# Side-chain preferences of a minibinder against a Spiroplasma nuclease

The site on the putative pre-16S rRNA nuclease from Spiroplasma posed a problem of mixed chemistry. Its largely helical surface set leucines and methionines among charged and polar side chains, so a binder had to cover hydrophobic groups while leaving their neighbours either solvated or paired.

Target sequence: MAKYIGLDLGSKTIGVAISEGYFANVHSTIRFEEDNFSQAVDLLKKLLEKEGYEKIIVGYPKNMDGSIGHRVEMIEDFLTVLYQHSNVKEEEIIKIDERLTTRMAKSLMIEANLSRKKQKINKDQIAAKLILETYLQQIKL

Starting minibinder, 84 residues: ESRLFRVLREVAREIKREAKKNGLNAFNIMSSLIGFLNVLMMRGASEEESARRLREFFRENGIRMSERQIRKLASALVEDVAQQ

Co-folded model of the target and the binder:
């Protein structure tokens, strides 16, 4: 069964979600020294090797006017390091514009307190779940 | 805050209530809804198409959502796209 991995990249963290059948589940947060993408890739590689994947889904938050902002530039820098220091191929990366899945959805999911177990859910993991869920809904339609 | 956000807050409360009543996972249903809305936005779905698909979404997920709320959400979605 195909496995998809969703990523929400920040300057110090990677939120990770992994597909299980037709649903995205929060998985983990990778923490690394600010902007040390070599370290981030080393940690991510271990996860990728352990879990396997068909595609990696990356949040790609363009500015509201569609222009490339500093966040997207950071993501491209990270991807460059990923391609250079792992076996990940460019065609395995899907970039998802996360405008709805960014500030509003994260805030709403936290505010609504939807979890039954009342476990603290890391907002980076929520973002990764929403990014991956968008892709899963897209391929279903 | 946008109208879409206010409507989604209302929808989240209804999903939480319905999921608790029926033993469903509100967190997963809400995240699936947000993913679904993202796809509708990316495809430029009309208000009527959005309402139709949202009606099916809620039914398939076991959430009893009123027609008024479904149309309110569809309207807010299209309005949000038009303002971008």
């Amino acid at each position: 069964m195909a496995k998809y991995i969703g990523l929400d990249l920040g300057s110090k963290t990677i939120g990770v979600a992994i597909s299980e059948g037709y649903f995205a589940n929060v998985h983990s947060t990778i923490r690394f020294e600010e902007d040390n993408f070599s370290q981030a890739v080393d940690l991510l590689k271990k996860l990728l090797e352990k879990e396997g994947y068909e595609k990696i889904i990356v949040g790609y938050p363009k500015n509201m006017d569609g222009s490339i902002g500093h966040r997207v530039e950071m993501i491209e820098d990270f991807l460059t390091v990923l391609y250079q220091h792992s076996n990940v191929k460019e065609e395995e990366i899907i970039k998802i514009d996360e405008r709805l899945t960014t500030r509003m959805a994260k805030s709403l999911m936290i505010e609504a307190n939807l979890s039954r177990k009342k476990q603290k859910i890391n907002k980076d993991q929520i973002a990764a779940k929403l990014i991956l869920e968008t892709y899963l809904q897209q391929i279903k339609l | 805050e946008s109208r879409l956000f206010r409507v989604l807050r209302e929808v989240a409360r209804e999903i939480k209530r319905e999921a608790k009543k029926n033993g469903l996972n509100a967190f997963n249903i809400m995240s699936s809804l947000i993913g679904f809305l993202n796809v509708l936005m990316m495809r430029g779905a009309s208000e009527e198409e959005s309402a139709r698909r949202l009606r099916e979404f809620f039914r398939e997920n076991g959430i009893r959502m009123s027609e008024r709320q479904i149309r309110k959400l569809a309207s807010a979605l299209v309005e949000d796209v038009a303002q971008q």

The binder initially met the target through its first two helices. Each round compared a variant with the incumbent, the best design up to that point, and mutations were carried forward only where stated. Nothing was measured in a laboratory: both structures and outcomes were computed.

## Helix 2 and its neighbouring helices

With leucine in place of binder Phe36, the predicted association improved. In helix 2, the phenylalanine had rested against target Gln137 and Leu141, whereas leucine touched only Gln137. Binder Ser31 also gained a hydrogen bond to target Glu133, suggesting that the smaller side chain let the helix settle differently. Leu36 was carried forward.

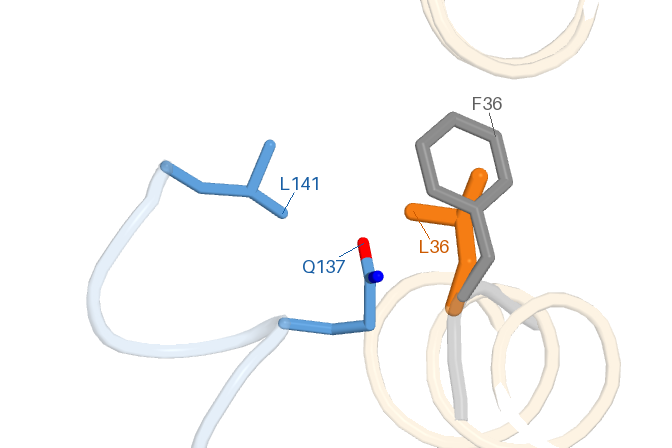
Leucine (orange) in place of binder Phe36 (gray), with target Gln137 and Leu141 in blue. Here and below, any dashes link polar atoms that lie close in one sampled model; the discussion ignores those that don't recur across predictions.

The binder bearing histidine in place of Val39 and leucine in place of Arg43 was predicted to bind less well than the incumbent. Valine had nestled among target Thr134, Gln137, Gln138 and Leu141, but histidine kept only Gln138. Leucine lost the arginine's contact with target Leu141. This end of helix 2 appeared less well seated, although neither mutation could be blamed alone.

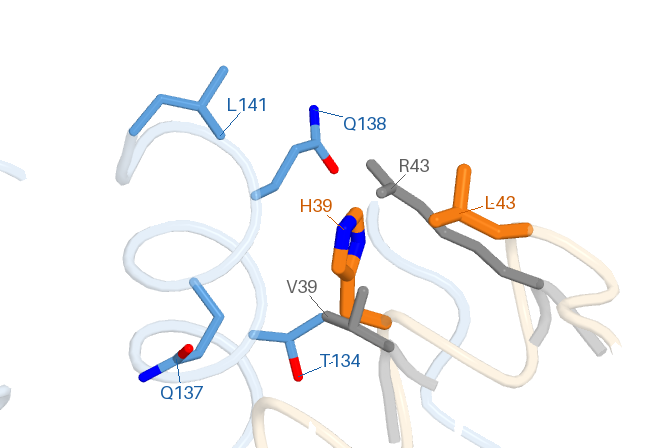
Histidine and leucine in place of binder Val39 and Arg43, with target Thr134, Gln137, Gln138 and Leu141.

Lysine in place of binder Asn38 reduced the computed affinity. The asparagine, in helix 2, had hydrogen-bonded to target Thr101 and Thr134, while lysine simply lay against target Leu100. A long, charged side chain was probably a poor substitute for a compact amide between these hydroxyl groups.

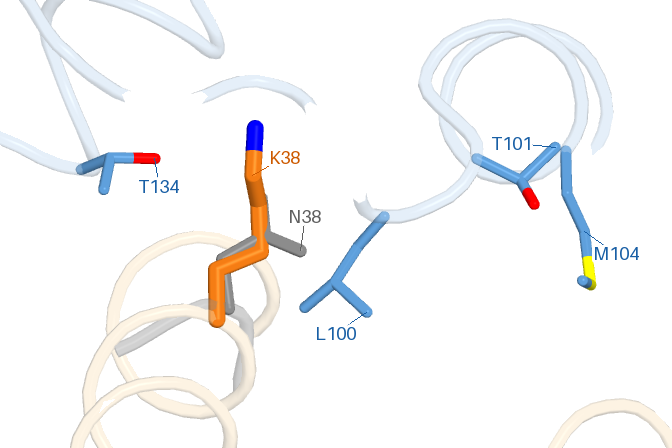
Lysine in place of binder Asn38, with target Leu100, Thr101, Met104 and Thr134.

Once alanine was put in place of binder Met41, the modelled interaction was preserved. This helix 2 position lost its contact with target Leu100, while binder Leu8 gained one with target Met104 and binder Ile34 with target Leu108. The methionine's packing was apparently either dispensable or compensated.

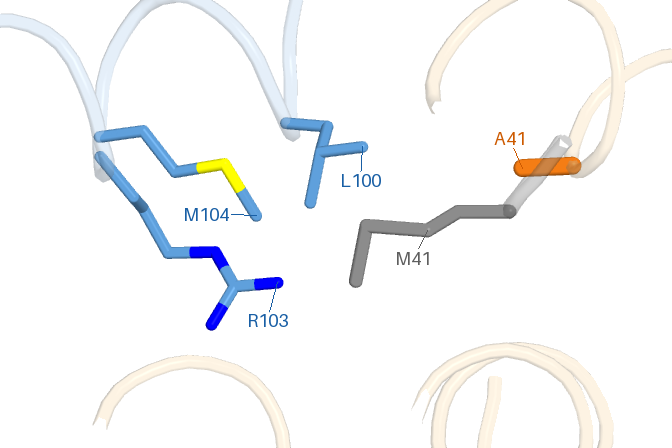
Alanine in place of binder Met41, with target Leu100, Arg103 and Met104.

The variant with arginine in place of binder Phe57 was set against the incumbent, and its predicted binding was indistinguishable. From helix 3, phenylalanine had only grazed target Gln137. Arginine hydrogen-bonded to it but brought a positive charge near target Lys140, and hydrogen bonds from binder Ser31 and Asn38 to target Glu133 and Thr101, respectively, disappeared. These effects may have cancelled.

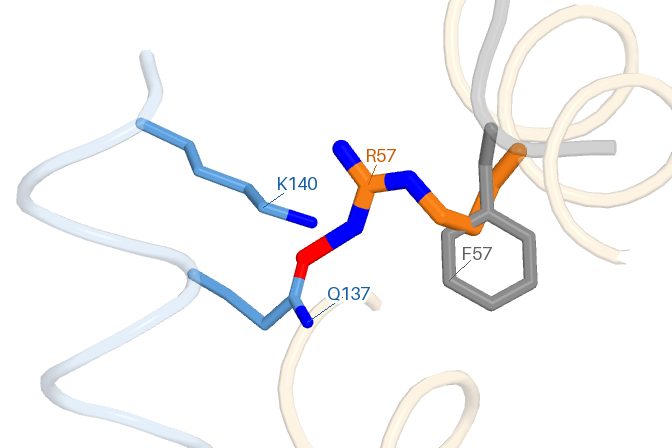
Arginine in place of binder Phe57, with target Gln137 and Lys140.

With alanine in place of Val39, the binder was expected to track the incumbent closely. Alanine retained target Gln137 and Gln138 but released Thr134 and Leu141, and binder Leu40 took up contact with the latter. The same hydrogen bonds were lost as in the preceding round. Valine's full bulk thus seemed unnecessary.

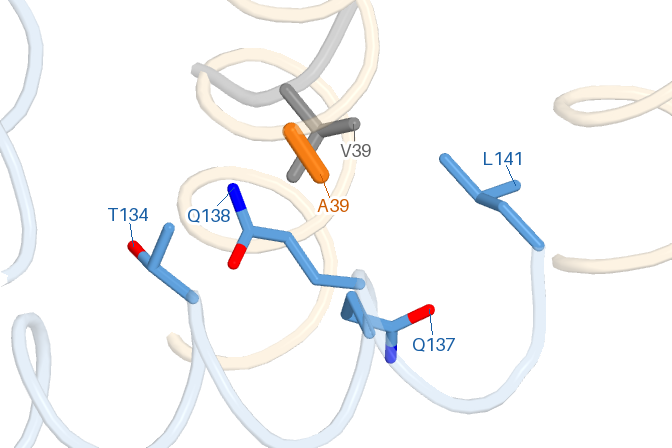
Alanine in place of binder Val39, with target Thr134, Gln137, Gln138 and Leu141.

With lysine in place of binder Arg9 and valine in place of Ile34, the predicted association held. In helix 1, lysine gave up the arginine's contact with target Glu111, while in helix 2 valine still reached target Leu130. Binder Met41 gained contact with target Arg99, and binder Asn38 lost its bond to target Thr101. Both mutations conserved side-chain character, which may explain the tolerance.

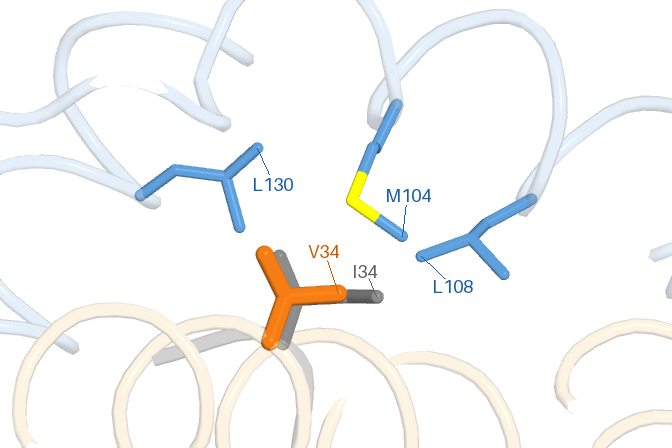
Valine in place of binder Ile34, with target Met104, Leu108 and Leu130.

## The polar positions of helix 2

The binder bearing alanine in place of Ser32 was predicted to bind better than the incumbent. Serine had touched target Phe23 and hydrogen-bonded to target Gln137. Alanine kept only the Phe23 contact, and the bond from binder Asn38 to target Thr101 also went. No new contact explained the gain, though a methyl group may be cheaper than a hydroxyl to bury beside an aromatic ring. Ala32 joined Leu36 in the incumbent.

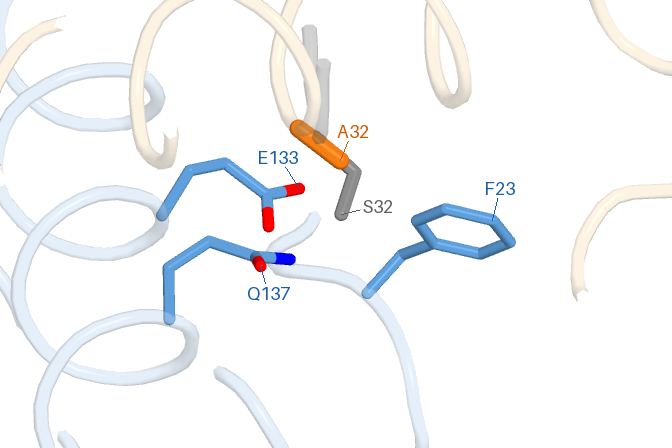
Alanine in place of binder Ser32, with target Phe23, Glu133 and Gln137.

Threonine in place of binder Ser31 was neutral for computed affinity. Serine had touched target Met109 and hydrogen-bonded to Lys129 and Glu133. Threonine kept the bond to target Lys129 and traded the other partners for Leu130, so a small hydroxyl-bearing residue of either kind seemed adequate.

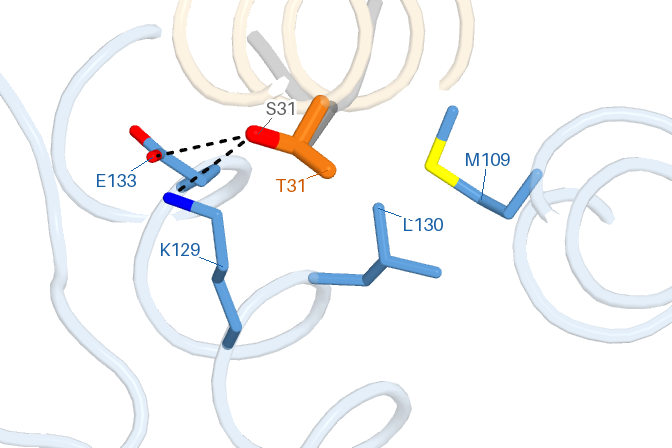
Threonine in place of binder Ser31, with target Met109, Lys129, Leu130 and Glu133.

Once aspartate was put in place of binder Asn38, the modelled interaction was severely undermined. Asparagine had contacted target Glu98 and hydrogen-bonded to Thr134, whereas aspartate bonded to target Thr101 and merely touched Thr134. Burying a carboxylate near target Asp97 and Glu98 was plausibly costly. Together with the lysine result, this suggested a preference for a neutral amide over either charge.

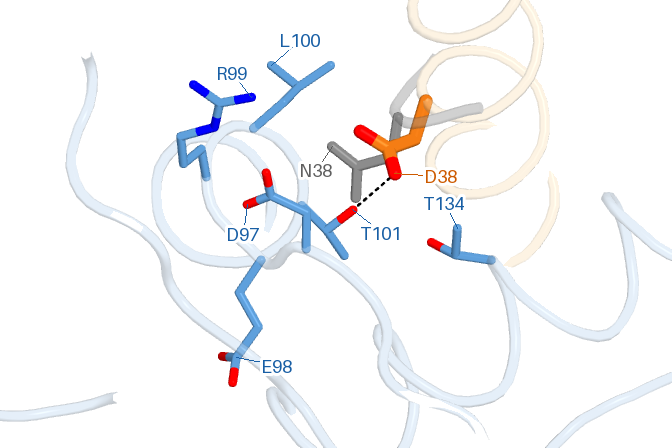
Aspartate in place of binder Asn38, with target Asp97, Glu98, Thr101 and Thr134.

## Helices 1 and 2 across the site

The variant with glutamate in place of both binder Arg9 and Ser31 was far inferior to the incumbent in predicted binding. Position 9 exchanged contact with target Leu108 for a position against the like-charged target Glu111. Binder Glu31 formed a salt bridge with target Lys129 but lost serine's bond to Glu133. Binder Phe27 also parted from target Lys129, and binder Ala32 from target Phe23. Repulsion or crowding could have contributed, but the round did not separate the mutations.

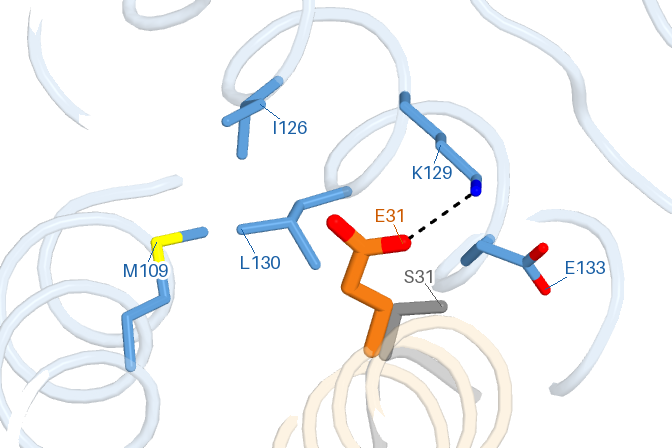
Glutamate in place of binder Ser31, with target Met109, Ile126, Lys129, Leu130 and Glu133.

With methionine in place of Phe5, the binder was expected to perform much like the incumbent. Methionine kept this helix 1 position against target Met104 and also reached Arg103, while binder Ala12 met target Glu111. An aromatic ring appeared unnecessary here.

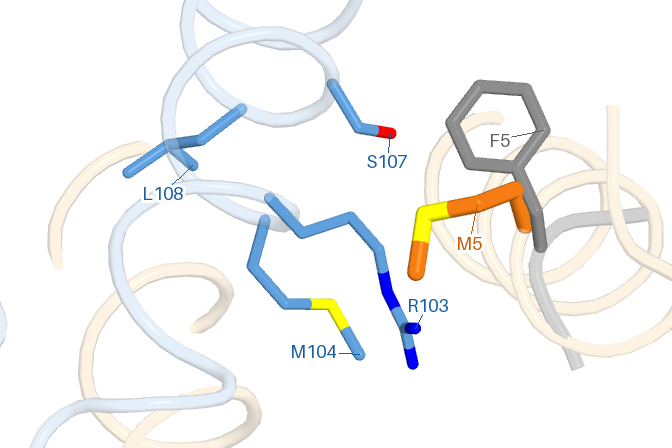
Methionine in place of binder Phe5, with target Arg103, Met104, Ser107 and Leu108.

## The first half of helix 2

With arginine in place of binder Ala32, the predicted association deteriorated sharply. Arginine retained target Phe23 and reached Glu133 without forming a salt bridge, while binder Asn28 lost its own contact with target Phe23. The long side chain probably crowded a closely fitted spot.

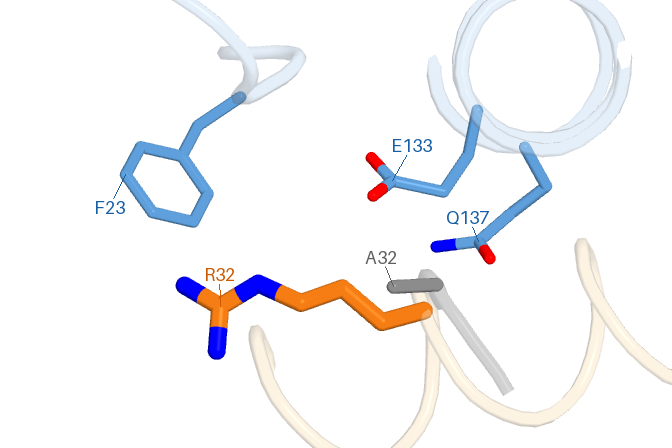
Arginine in place of binder Ala32, with target Phe23, Glu133 and Gln137.

The binder bearing isoleucine in place of Phe27 was predicted to hold the target less well than the incumbent. The ring had lain against target Met109 and Lys129, whereas isoleucine touched only target Ala112. The shorter, branched side chain apparently could not span the same surface.

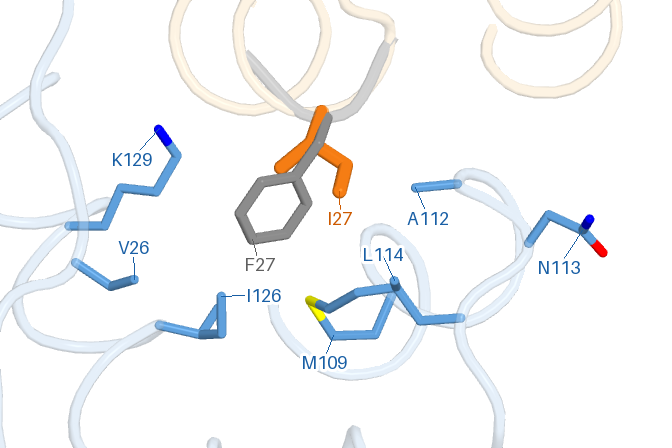
Isoleucine in place of binder Phe27, with target Met109, Ala112, Leu114, Ile126 and Lys129.

Valine in place of binder Ile34, this time alone, left the computed affinity about the same. Contacts with target Ala105 and Met109 were lost, but that with Leu130 remained. As in the earlier paired round, a smaller aliphatic residue seemed sufficient.

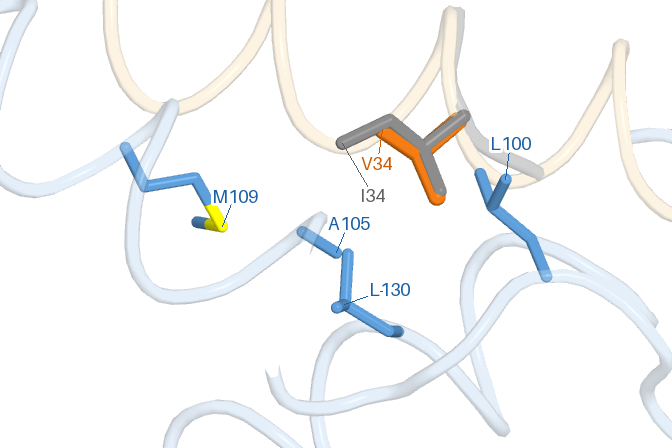
Valine in place of binder Ile34, with target Leu100, Ala105, Met109 and Leu130.

Once tyrosine was put in place of binder Ala32, the modelled interaction was greatly weakened. Tyrosine added target Glu133 to the existing Phe23 contact, but binder Asn28 came away from target Phe23 and binder Leu36 from target Gln137. As with arginine, bulk seemed to displace neighbouring contacts.

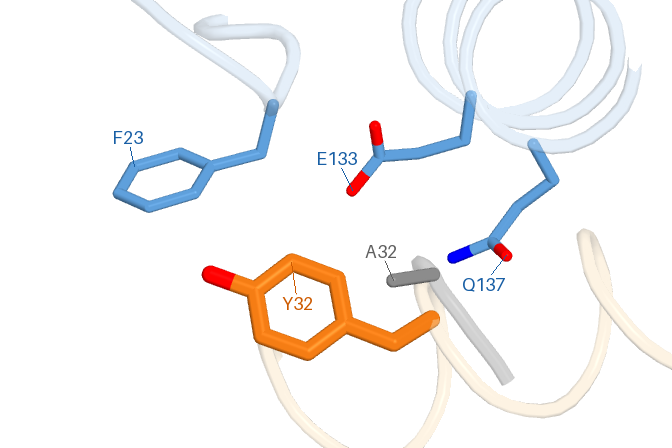
Tyrosine in place of binder Ala32, with target Phe23, Glu133 and Gln137.

Set against the incumbent, the variant with threonine in place of binder Ala32 showed far poorer predicted binding. Threonine hydrogen-bonded to target Glu133, but both it and binder Asn28 lost touch with target Phe23. Even a small branched residue appeared to be too much here.

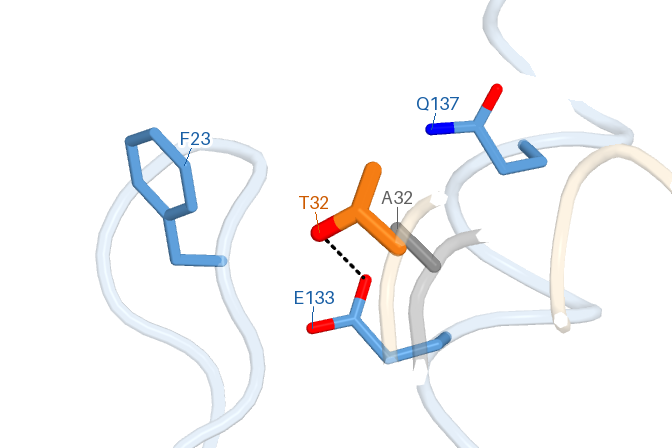
Threonine in place of binder Ala32, with target Phe23, Glu133 and Gln137.

## The start of helix 1

With glutamate in place of Phe5 and phenylalanine in place of Leu8, the binder was expected to outbind the incumbent. Position 5 exchanged packing against target Met104 for a salt bridge with Arg103, and position 8 moved from target Leu108 to Met104 and Ser107. Binder Arg9 gained contact with target Ser107, while target Glu111 gained contact with binder Ala12 and a salt bridge with binder Arg13. The new ring may have covered the surface that the old one vacated, but neither mutation was tested alone. Both were kept.

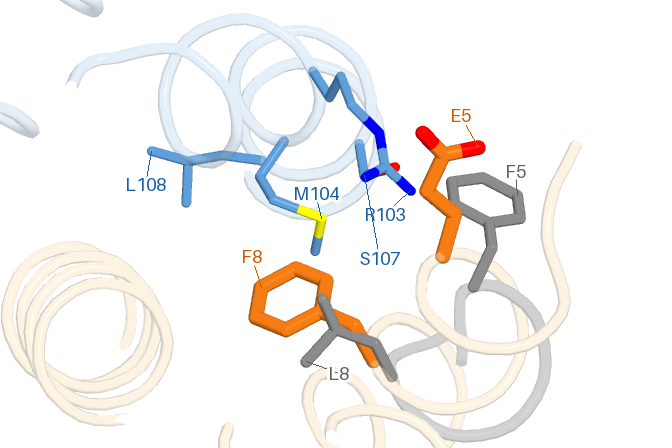
Glutamate and phenylalanine in place of binder Phe5 and Leu8, with target Arg103, Met104, Ser107 and Leu108.

## The interface as a whole

The best design of the series carried Glu5, Phe8, Ala32 and Leu36. Its predicted binding was far better than that of the starting design, and its interface was modelled with confidence.

Final sequence: ESRLERVFREVAREIKREAKKNGLNAFNIMSALIGLLNVLMMRGASEEESARRLREFFRENGIRMSERQIRKLASALVEDVAQQ

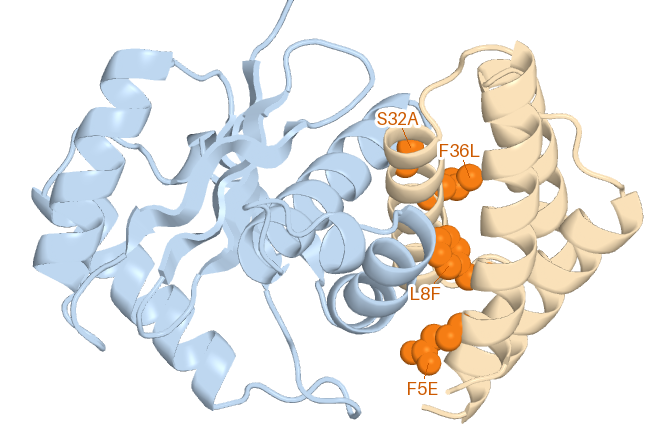
The final complex, with the target in pale blue, the binder in pale orange and side chains that differ from the start as orange spheres.

The predictions favored a closely fitted helix 2. This meant aromatic Phe27 against target Lys129 and nearby hydrophobic residues, tiny Ala32 against target Phe23, leucine over phenylalanine at position 36 beside target Gln137, and neutral Asn38 bonded to target Thr134. On helix 1, they favored Glu5 and Phe8 together, facing target Arg103 and Met104, with basic binder residues around target Glu111.

The predictions tolerated serine or threonine at binder position 31, isoleucine or valine at 34, alanine at 39 or 41, and arginine at 57. They disfavored bulk or branching at 32, either charge at 38, and isoleucine at 27, along with the combinations of glutamates at 9 and 31 and of histidine at 39 with leucine at 43.